The target is the proteinase inhibitor I42 chagasin domain-containing protein from Pseudonocardiaceae.

Target sequence: MFVQLAQSDAGAATELRVGDTVELRLPETPTTGYRWRWRLPEGVRLVADEHIAPFSAEEDHPQGGREASGAGPPGMGGVRRLALEITGAGRHLLEADLARPWEGEPRRSLSFVLTTVRDYAK

Starting nanobody, numbered sequentially along the chain: QLQLVESGGGLVQAGGSLRLSCTASGSNYDMGWFRQGPGKEREFVAYIYWEGGSTYYADSVKGRFTISRDNAKNTLYLQMNSLKSEDTAVYYCAATGAFAPLVNVWGKGTRVTVSS

All structures and binding effects described here are predicted by computation, and none has been measured in a laboratory.

What happens when the binder takes the change F99N? Predicted binding is stronger. The phenylalanine lies against target W38, L40 and L46, whereas the asparagine rests on target R39, and binder L102 picks up target P106. Since giving up a hydrophobic contact helps, a small polar side chain may fit better beside the arginine. This mutant becomes the parent sequence, on which further changes are made.

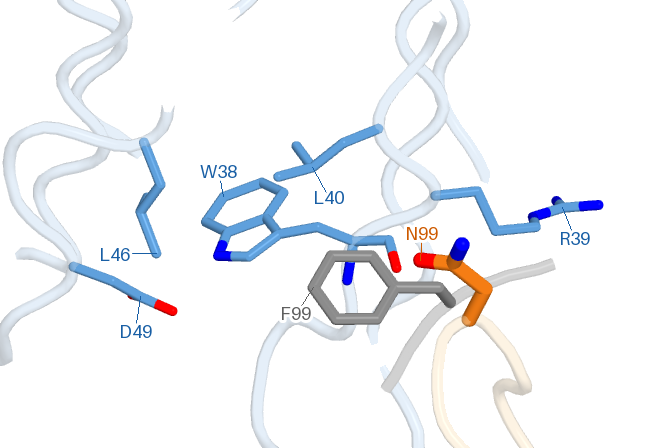
F99N is shown with the old side chain in gray, the new one in orange, and target W38, R39, L40 and L46 in blue. In every panel, a dashed line is a polar contact in that particular model; the text goes by what most predictions agree on, which may be fewer bonds.

How does the binder fare with two tryptophans, Y49W and S54W? The pair is predicted to boost binding. W49 keeps the tyrosine's contacts with target R35, P101 and W102, but touches target G33 without hydrogen bonding to its backbone. Position 54 trades a hydrogen bond to target R35 for packing against target P30 and R66, while binder N99 gains a hydrogen bond to the target L40 backbone. The larger rings plausibly bury more surface, though neither can be credited alone. Both enter the parent sequence.

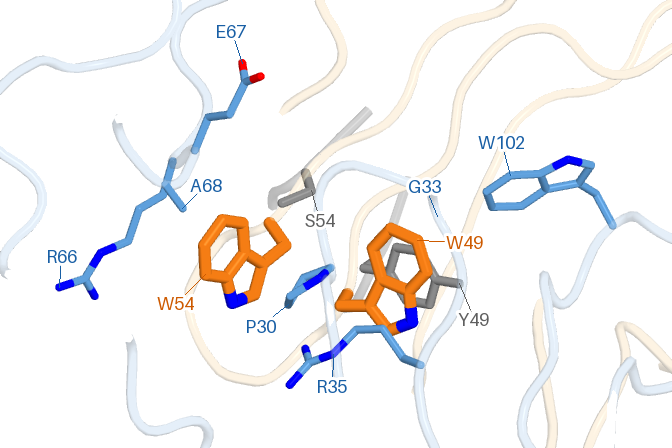
Y49W and S54W appear with target P30, G33, R35, R66 and W102.

Suppose W49Y and W54S are combined with G97P: what follows? The predicted effect is negative. Y49 and S54 recover their hydrogen bonds to target G33 and R35, but the packing of W54 is gone. Binder G97 uses its backbone to hydrogen bond with target R37, which the proline only grazes. Either loss could matter, and the parent sequence stays as it is.

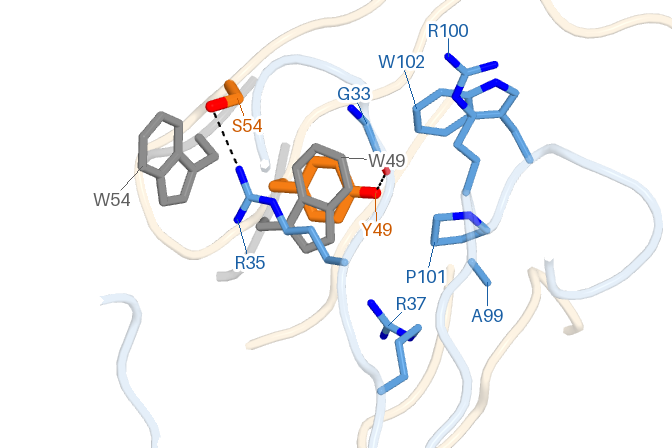
W49Y and W54S are drawn near target G33, R35, P101 and W102.

What does L102Y do on its own? It is predicted to weaken binding. The leucine sits against target P101, G104 and E105, and the tyrosine extends this to target A99, E103 and P106. Meanwhile the binder's own P101 loses touch with target P106. Reaching more residues need not mean a better fit, perhaps because the new group displaces a neighbor or is poorly accommodated.

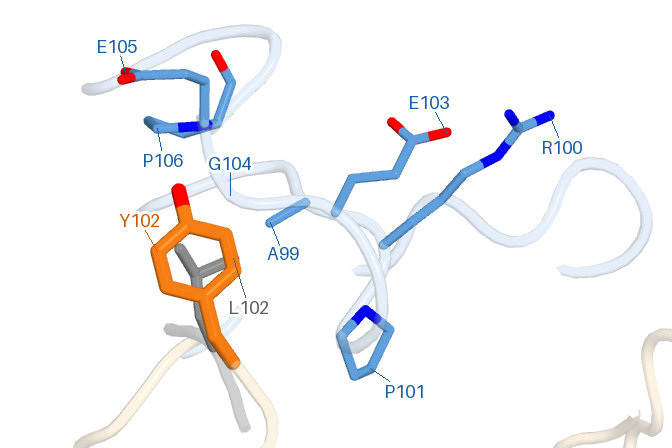
L102Y is seen against the target stretch from A99 to P106.

How about W49Y together with E51Q? Predicted binding is weaker. Y49 hydrogen bonds to the target G33 backbone but lacks the tryptophan's contact with target W102. The backbone of binder E51 bonds to target R35, whereas Q51 bonds to the backbone of target D49. Binder Y56 also leaves target T32, and binder N99 leaves target R39. This mutant cannot tell us which change is responsible.

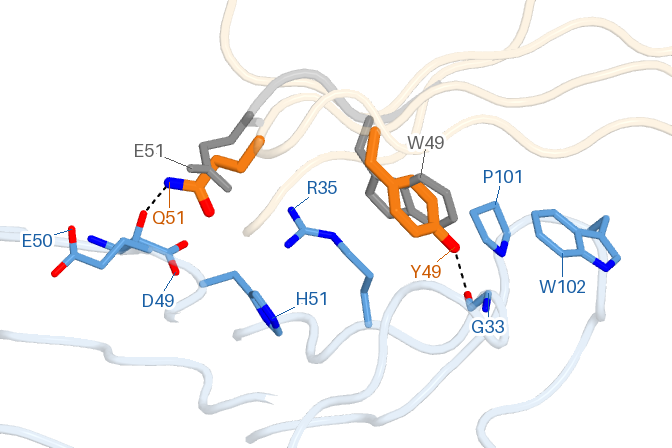
W49Y and E51Q are shown with target G33, R35, D49, P101 and W102.

And if E51Q is the only change? This too is predicted to diminish binding. The backbone hydrogen bond to target R35 disappears, and the glutamine merely brushes target D49, E50 and H51. Binder D30 gains a salt bridge to target R35, but binder W49 leaves target G33, P101 and W102 for target P30. A negative charge at position 51 may help hold this loop in place near the arginine.

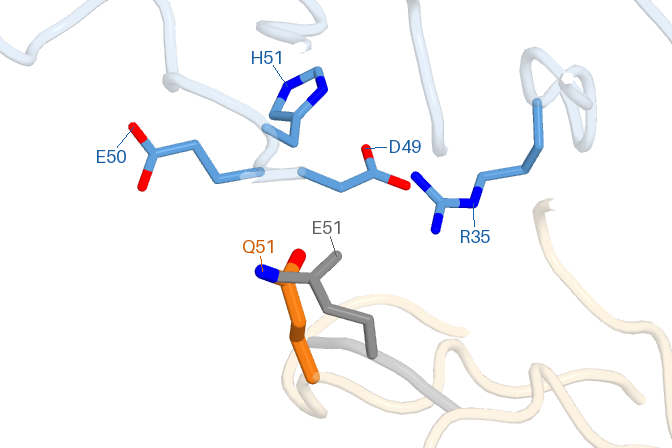
E51Q appears beside target R35, D49, E50 and H51.

What is the effect of L102F? Predicted binding is essentially unchanged, and the parent sequence keeps its leucine. The phenylalanine reaches the same target residues as the tyrosine, and binder P101 again loses target P106. As the two rings differ only by a hydroxyl, the tyrosine's penalty may come from placing that polar group against this loop.

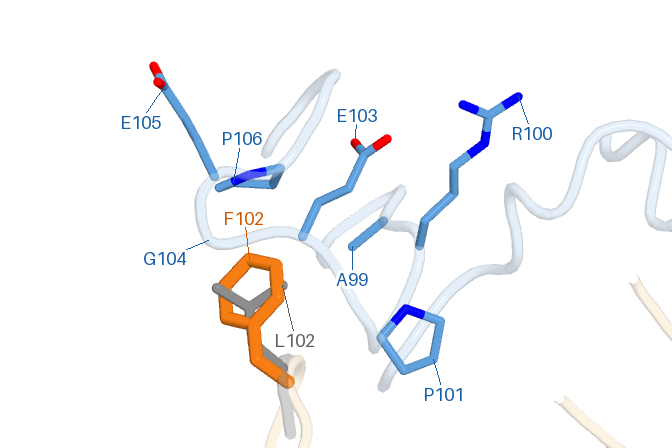
L102F is drawn with target A99, P101, E103, G104, E105 and P106.

Where does pairing E51Q with Y56F lead? The predicted effect is negative. The binder shifts its pose, with Q51 hydrogen bonding to target R35 and F56 exchanging target T32 for P30 and T31 while keeping target G33 and W102. The salt bridge of binder D30 moves from target R37 to R35, and binder A100 loses its backbone bond to target R37. Because E51Q is unfavorable alone, this says little about F56.

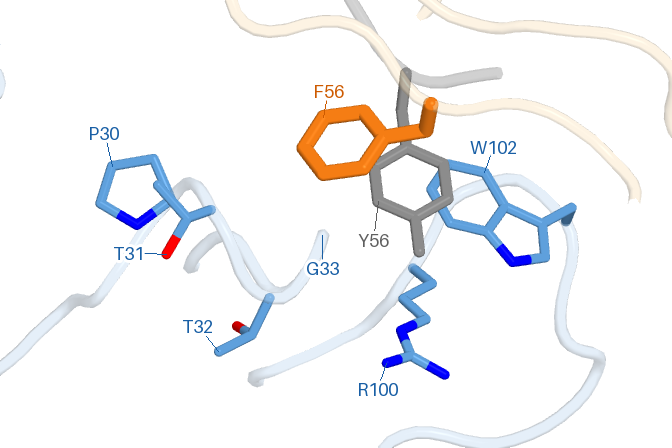
Y56F is shown among target P30, T31, T32, G33 and W102.

What comes of W54L, T55N and T96Y together? Predicted binding is much weaker. In the parent sequence, W54 lies on target P30 and R66, T55 on target G65, and T96 on target R37. The mutant cannot be placed reliably on the target, so there are no new contacts to explain the drop or assign it to one change.

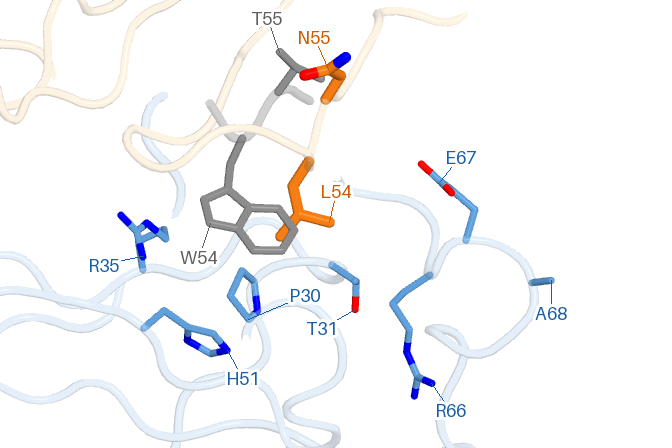
W54L and T55N appear with target P30, T31, R35 and R66.

How does the combination of W49Y, Y56F and A98R perform? It is predicted to strengthen binding. Y49 adds a hydrogen bond to the target G33 backbone while retaining the packing against target G33, R35, P101 and W102. F56 keeps target T32, G33 and W102 and adds T31, and binder T96 regains target P101. Position 98 makes no lasting contact as either alanine or arginine. A snugger fit of the rings is a reasonable guess, but no change is isolated. All three pass into the parent sequence.

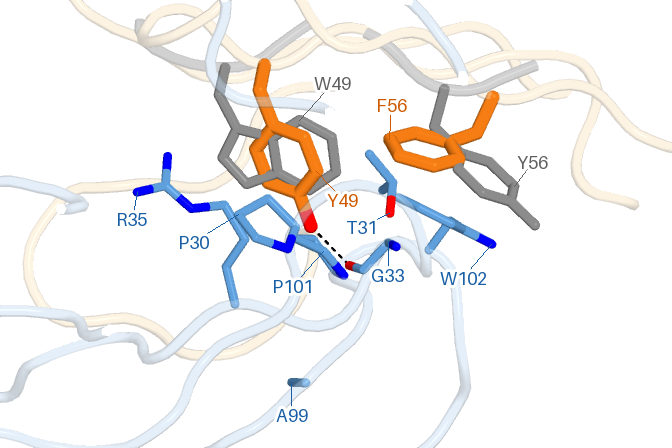
Y56F and W49Y are drawn with target T31, G33, R35, P101 and W102.

What if two side chains are removed, with W54G and L102G? The predicted effect is strongly negative. In the current parent sequence, W54 covers target P30 and R35, and L102 covers target P101, G104 and E105. The glycines preserve almost none of this. Binder E51 also loses a salt bridge to target R35, and binder G97 and A100 lose their backbone bonds to target R37. Lost packing and floppier loops probably both contribute.

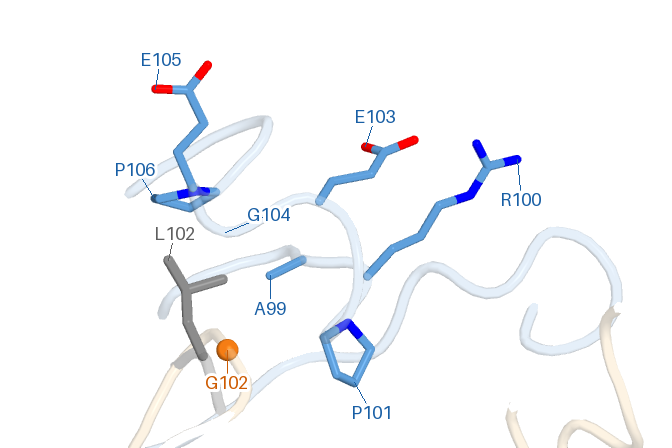
L102G is shown beside target P101, G104, E105 and P106.

What do F56L and A100Y bring? They are predicted to diminish binding sharply. Beforehand, binder F56 nestles against target T31, T32, G33 and W102, and the backbone of binder A100 bonds to target R37. No trustworthy arrangement emerges for the mutant, leaving it open whether the missing ring or the added bulk is at fault.

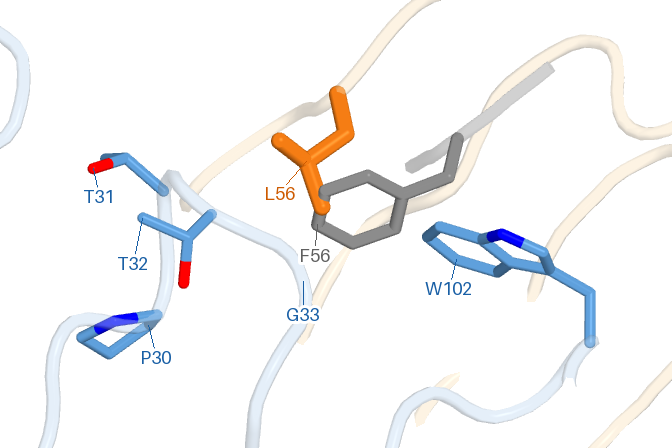
F56L appears with target P30, T31, T32, G33 and W102.

How does N99Y compare with the parent sequence? Its predicted binding is weaker. The asparagine rests on target R39 and hydrogen bonds to the target L40 backbone, while the tyrosine simply leans on L40. Binder W54 also swaps target R35 for T31. Together with the first mutant, this suggests that the site suits a compact polar group better than a ring.

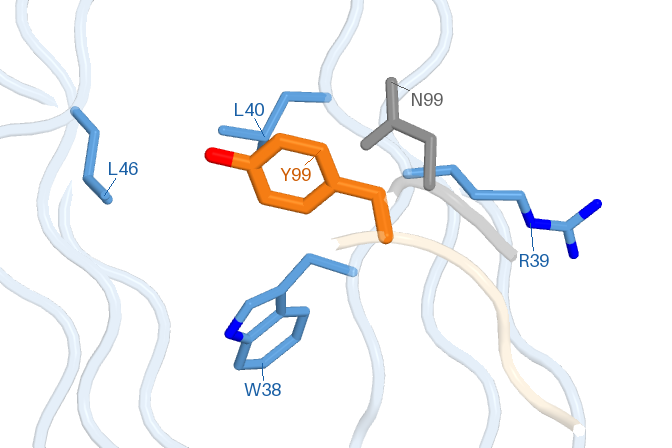
N99Y is drawn near target W38, R39, L40 and L46.

What happens when A100S accompanies N99Y? The predicted effect is again negative. Y99 only skims target W38, R39 and L40, without the asparagine's hydrogen bond. S100 keeps the alanine's bond to target R37, which is understandable for a bond made by the backbone. A new contact between binder P101 and target R37 apparently does not make up the difference.

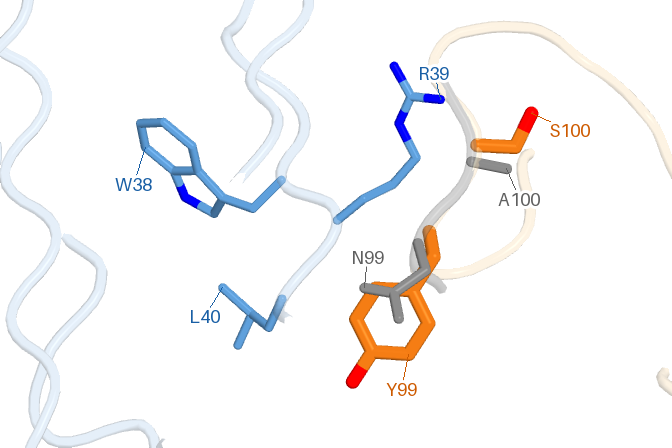
N99Y and A100S are shown with target W38, R39 and L40.

How do the more polar W54E and L102T fare? They are predicted to weaken binding. E54 touches target T31 and forms a salt bridge with target R35, but the tryptophan's packing is gone and binder E51 loses its own bridge to that arginine. T102 meets the same target residues as the leucine. The mutant seems to relocate a charge pair while giving up nonpolar surface.

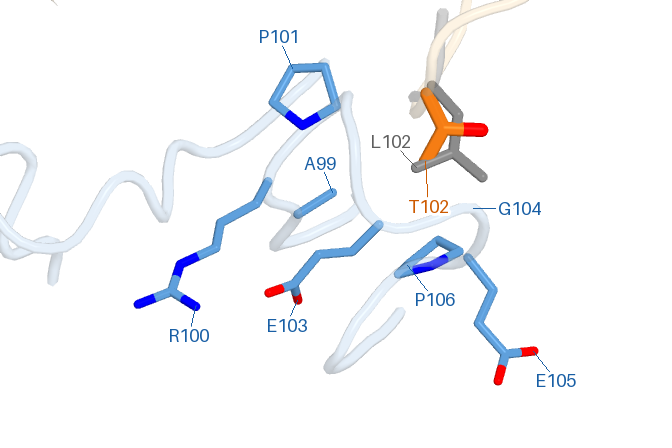
L102T appears against target P101, G104, E105 and P106.

What results from W54S, A100S and L102I? Predicted binding is weaker. S54 hydrogen bonds to target R35 in place of the ring's packing on target P30 and R35, and the salt bridge of binder E51 gives way to a backbone bond. S100 still bonds to target R37. I102 keeps target G104 and E105 but misses target P101, so its different branching may add to any cost at position 54.

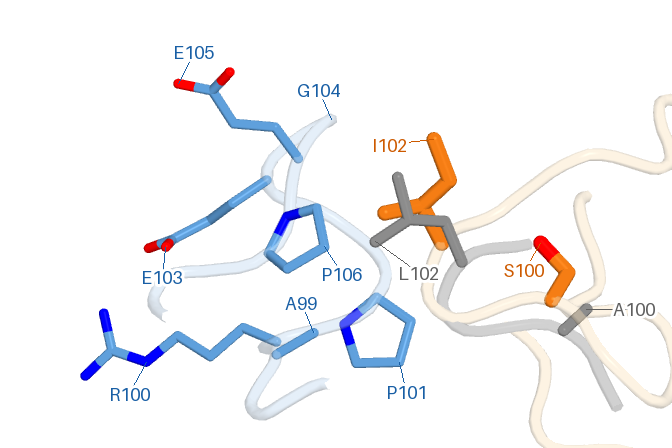
L102I and A100S are drawn with the target stretch from A99 to P106.

And W54S alongside N99F and L102Y? This mutant is predicted to weaken binding greatly. S54 hardly reaches target R35, F99 trades the asparagine's contacts for packing on target W38 and L40, and Y102 spreads across the target loop as before. Binder T96 and G97 both let go of target R37, although binder P101 moves onto it from target D97. Several separate penalties may be adding up.

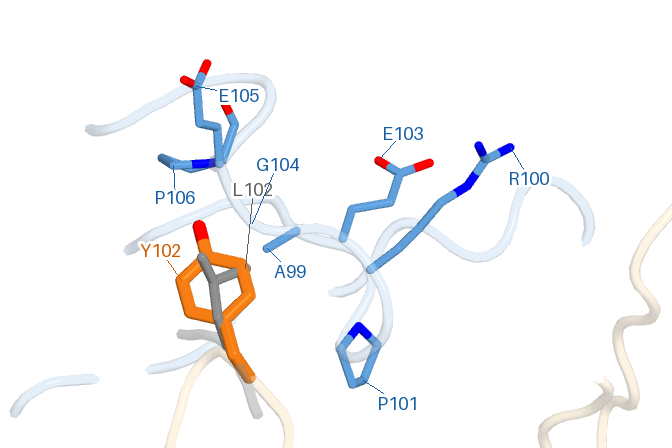
L102Y is shown with target A99, P101, E103, G104, E105 and P106.

Where do W54S, F56Y and N99Y leave the binder? The predicted effect is negative. S54 hydrogen bonds to target R35, and Y56 to the target P30 backbone. In exchange, the tryptophan's packing vanishes, position 56 leaves target T31 and T32, position 99 loses its bond to target L40, and binder E51 loses its salt bridge. The new hydrogen bonds appear to be worth less than what they replace.

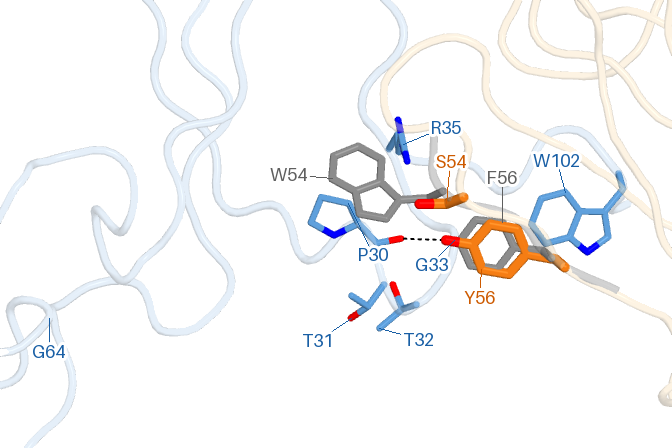
F56Y and W54S appear among target P30, T31, T32, G33, R35 and W102.

What about F56Y with N99F? The pair is predicted to diminish binding. Y56 bonds to the target P30 backbone but gives up target T32. F99 lies on target W38 and L40, without the asparagine's hydrogen bond or its contact with target R39. That agrees with the earlier results for rings at position 99, though the share of F56Y is unknown.

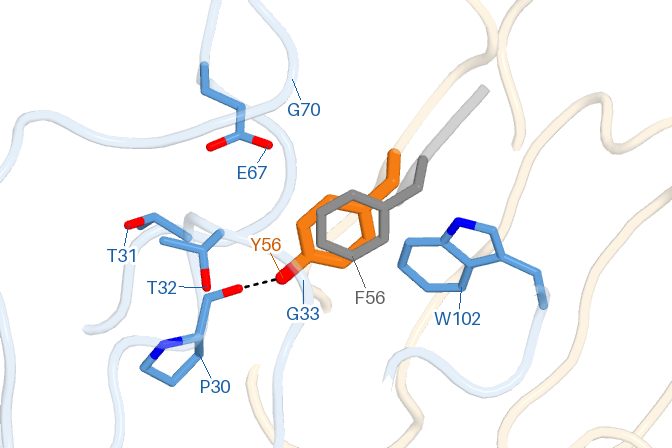
F56Y is drawn beside target P30, T31, T32, G33 and W102.

The best design overall carries S54W, Y56F, A98R and F99N, with position 49 back at tyrosine. Its predicted binding is much stronger than that of the start, and its interface is modelled with confidence.

Final nanobody: QLQLVESGGGLVQAGGSLRLSCTASGSNYDMGWFRQGPGKEREFVAYIYWEGGWTFYADSVKGRFTISRDNAKNTLYLQMNSLKSEDTAVYYCAATGRNAPLVNVWGKGTRVTVSS

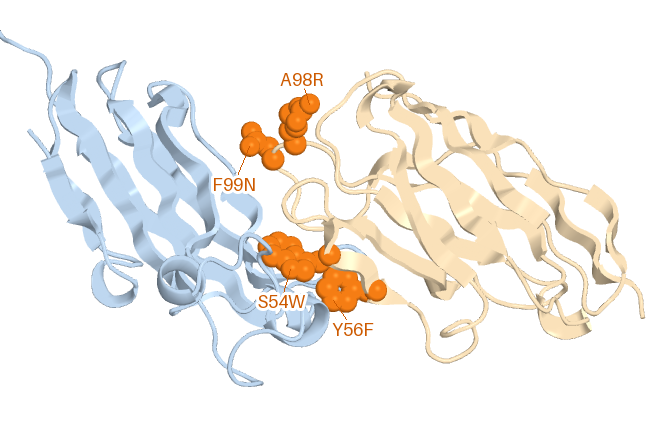
The whole final complex shows the target in pale blue and the binder in pale orange, with side chains that differ from the start as orange spheres.

The predictions favor a binder that gathers aromatic side chains around target W102. Binder F34, F44, Y47, Y49 and F56 all meet it, with Y49 also bonding to the target G33 backbone and F56 covering target T31 to G33. They favor a large ring at binder position 54, over target P30 and R35, although positions 49, 54 and 56 are only ever changed in company. The role of binder R98 is not explained by its contacts.

The target's arginines call for polar partners. Binder E51 pairs with target R35, while target R37 is held by the charge of binder D30, the packing of T96 and the backbones of G97 and A100. At binder position 99 the predictions prefer asparagine, which lies on target R39 and bonds to the target L40 backbone. At position 102 they favor a hydrophobic leucine, or equally phenylalanine, against target P101, G104 and E105.

For stronger predicted binding, avoid glutamine at binder position 51, a ring at 99 and tyrosine at 102. Be wary too of combinations that shrink W54, F56 or L102, or that put bulk or proline at the binder positions holding target R37. An added hydrogen bond or salt bridge should always be weighed against the contacts it displaces.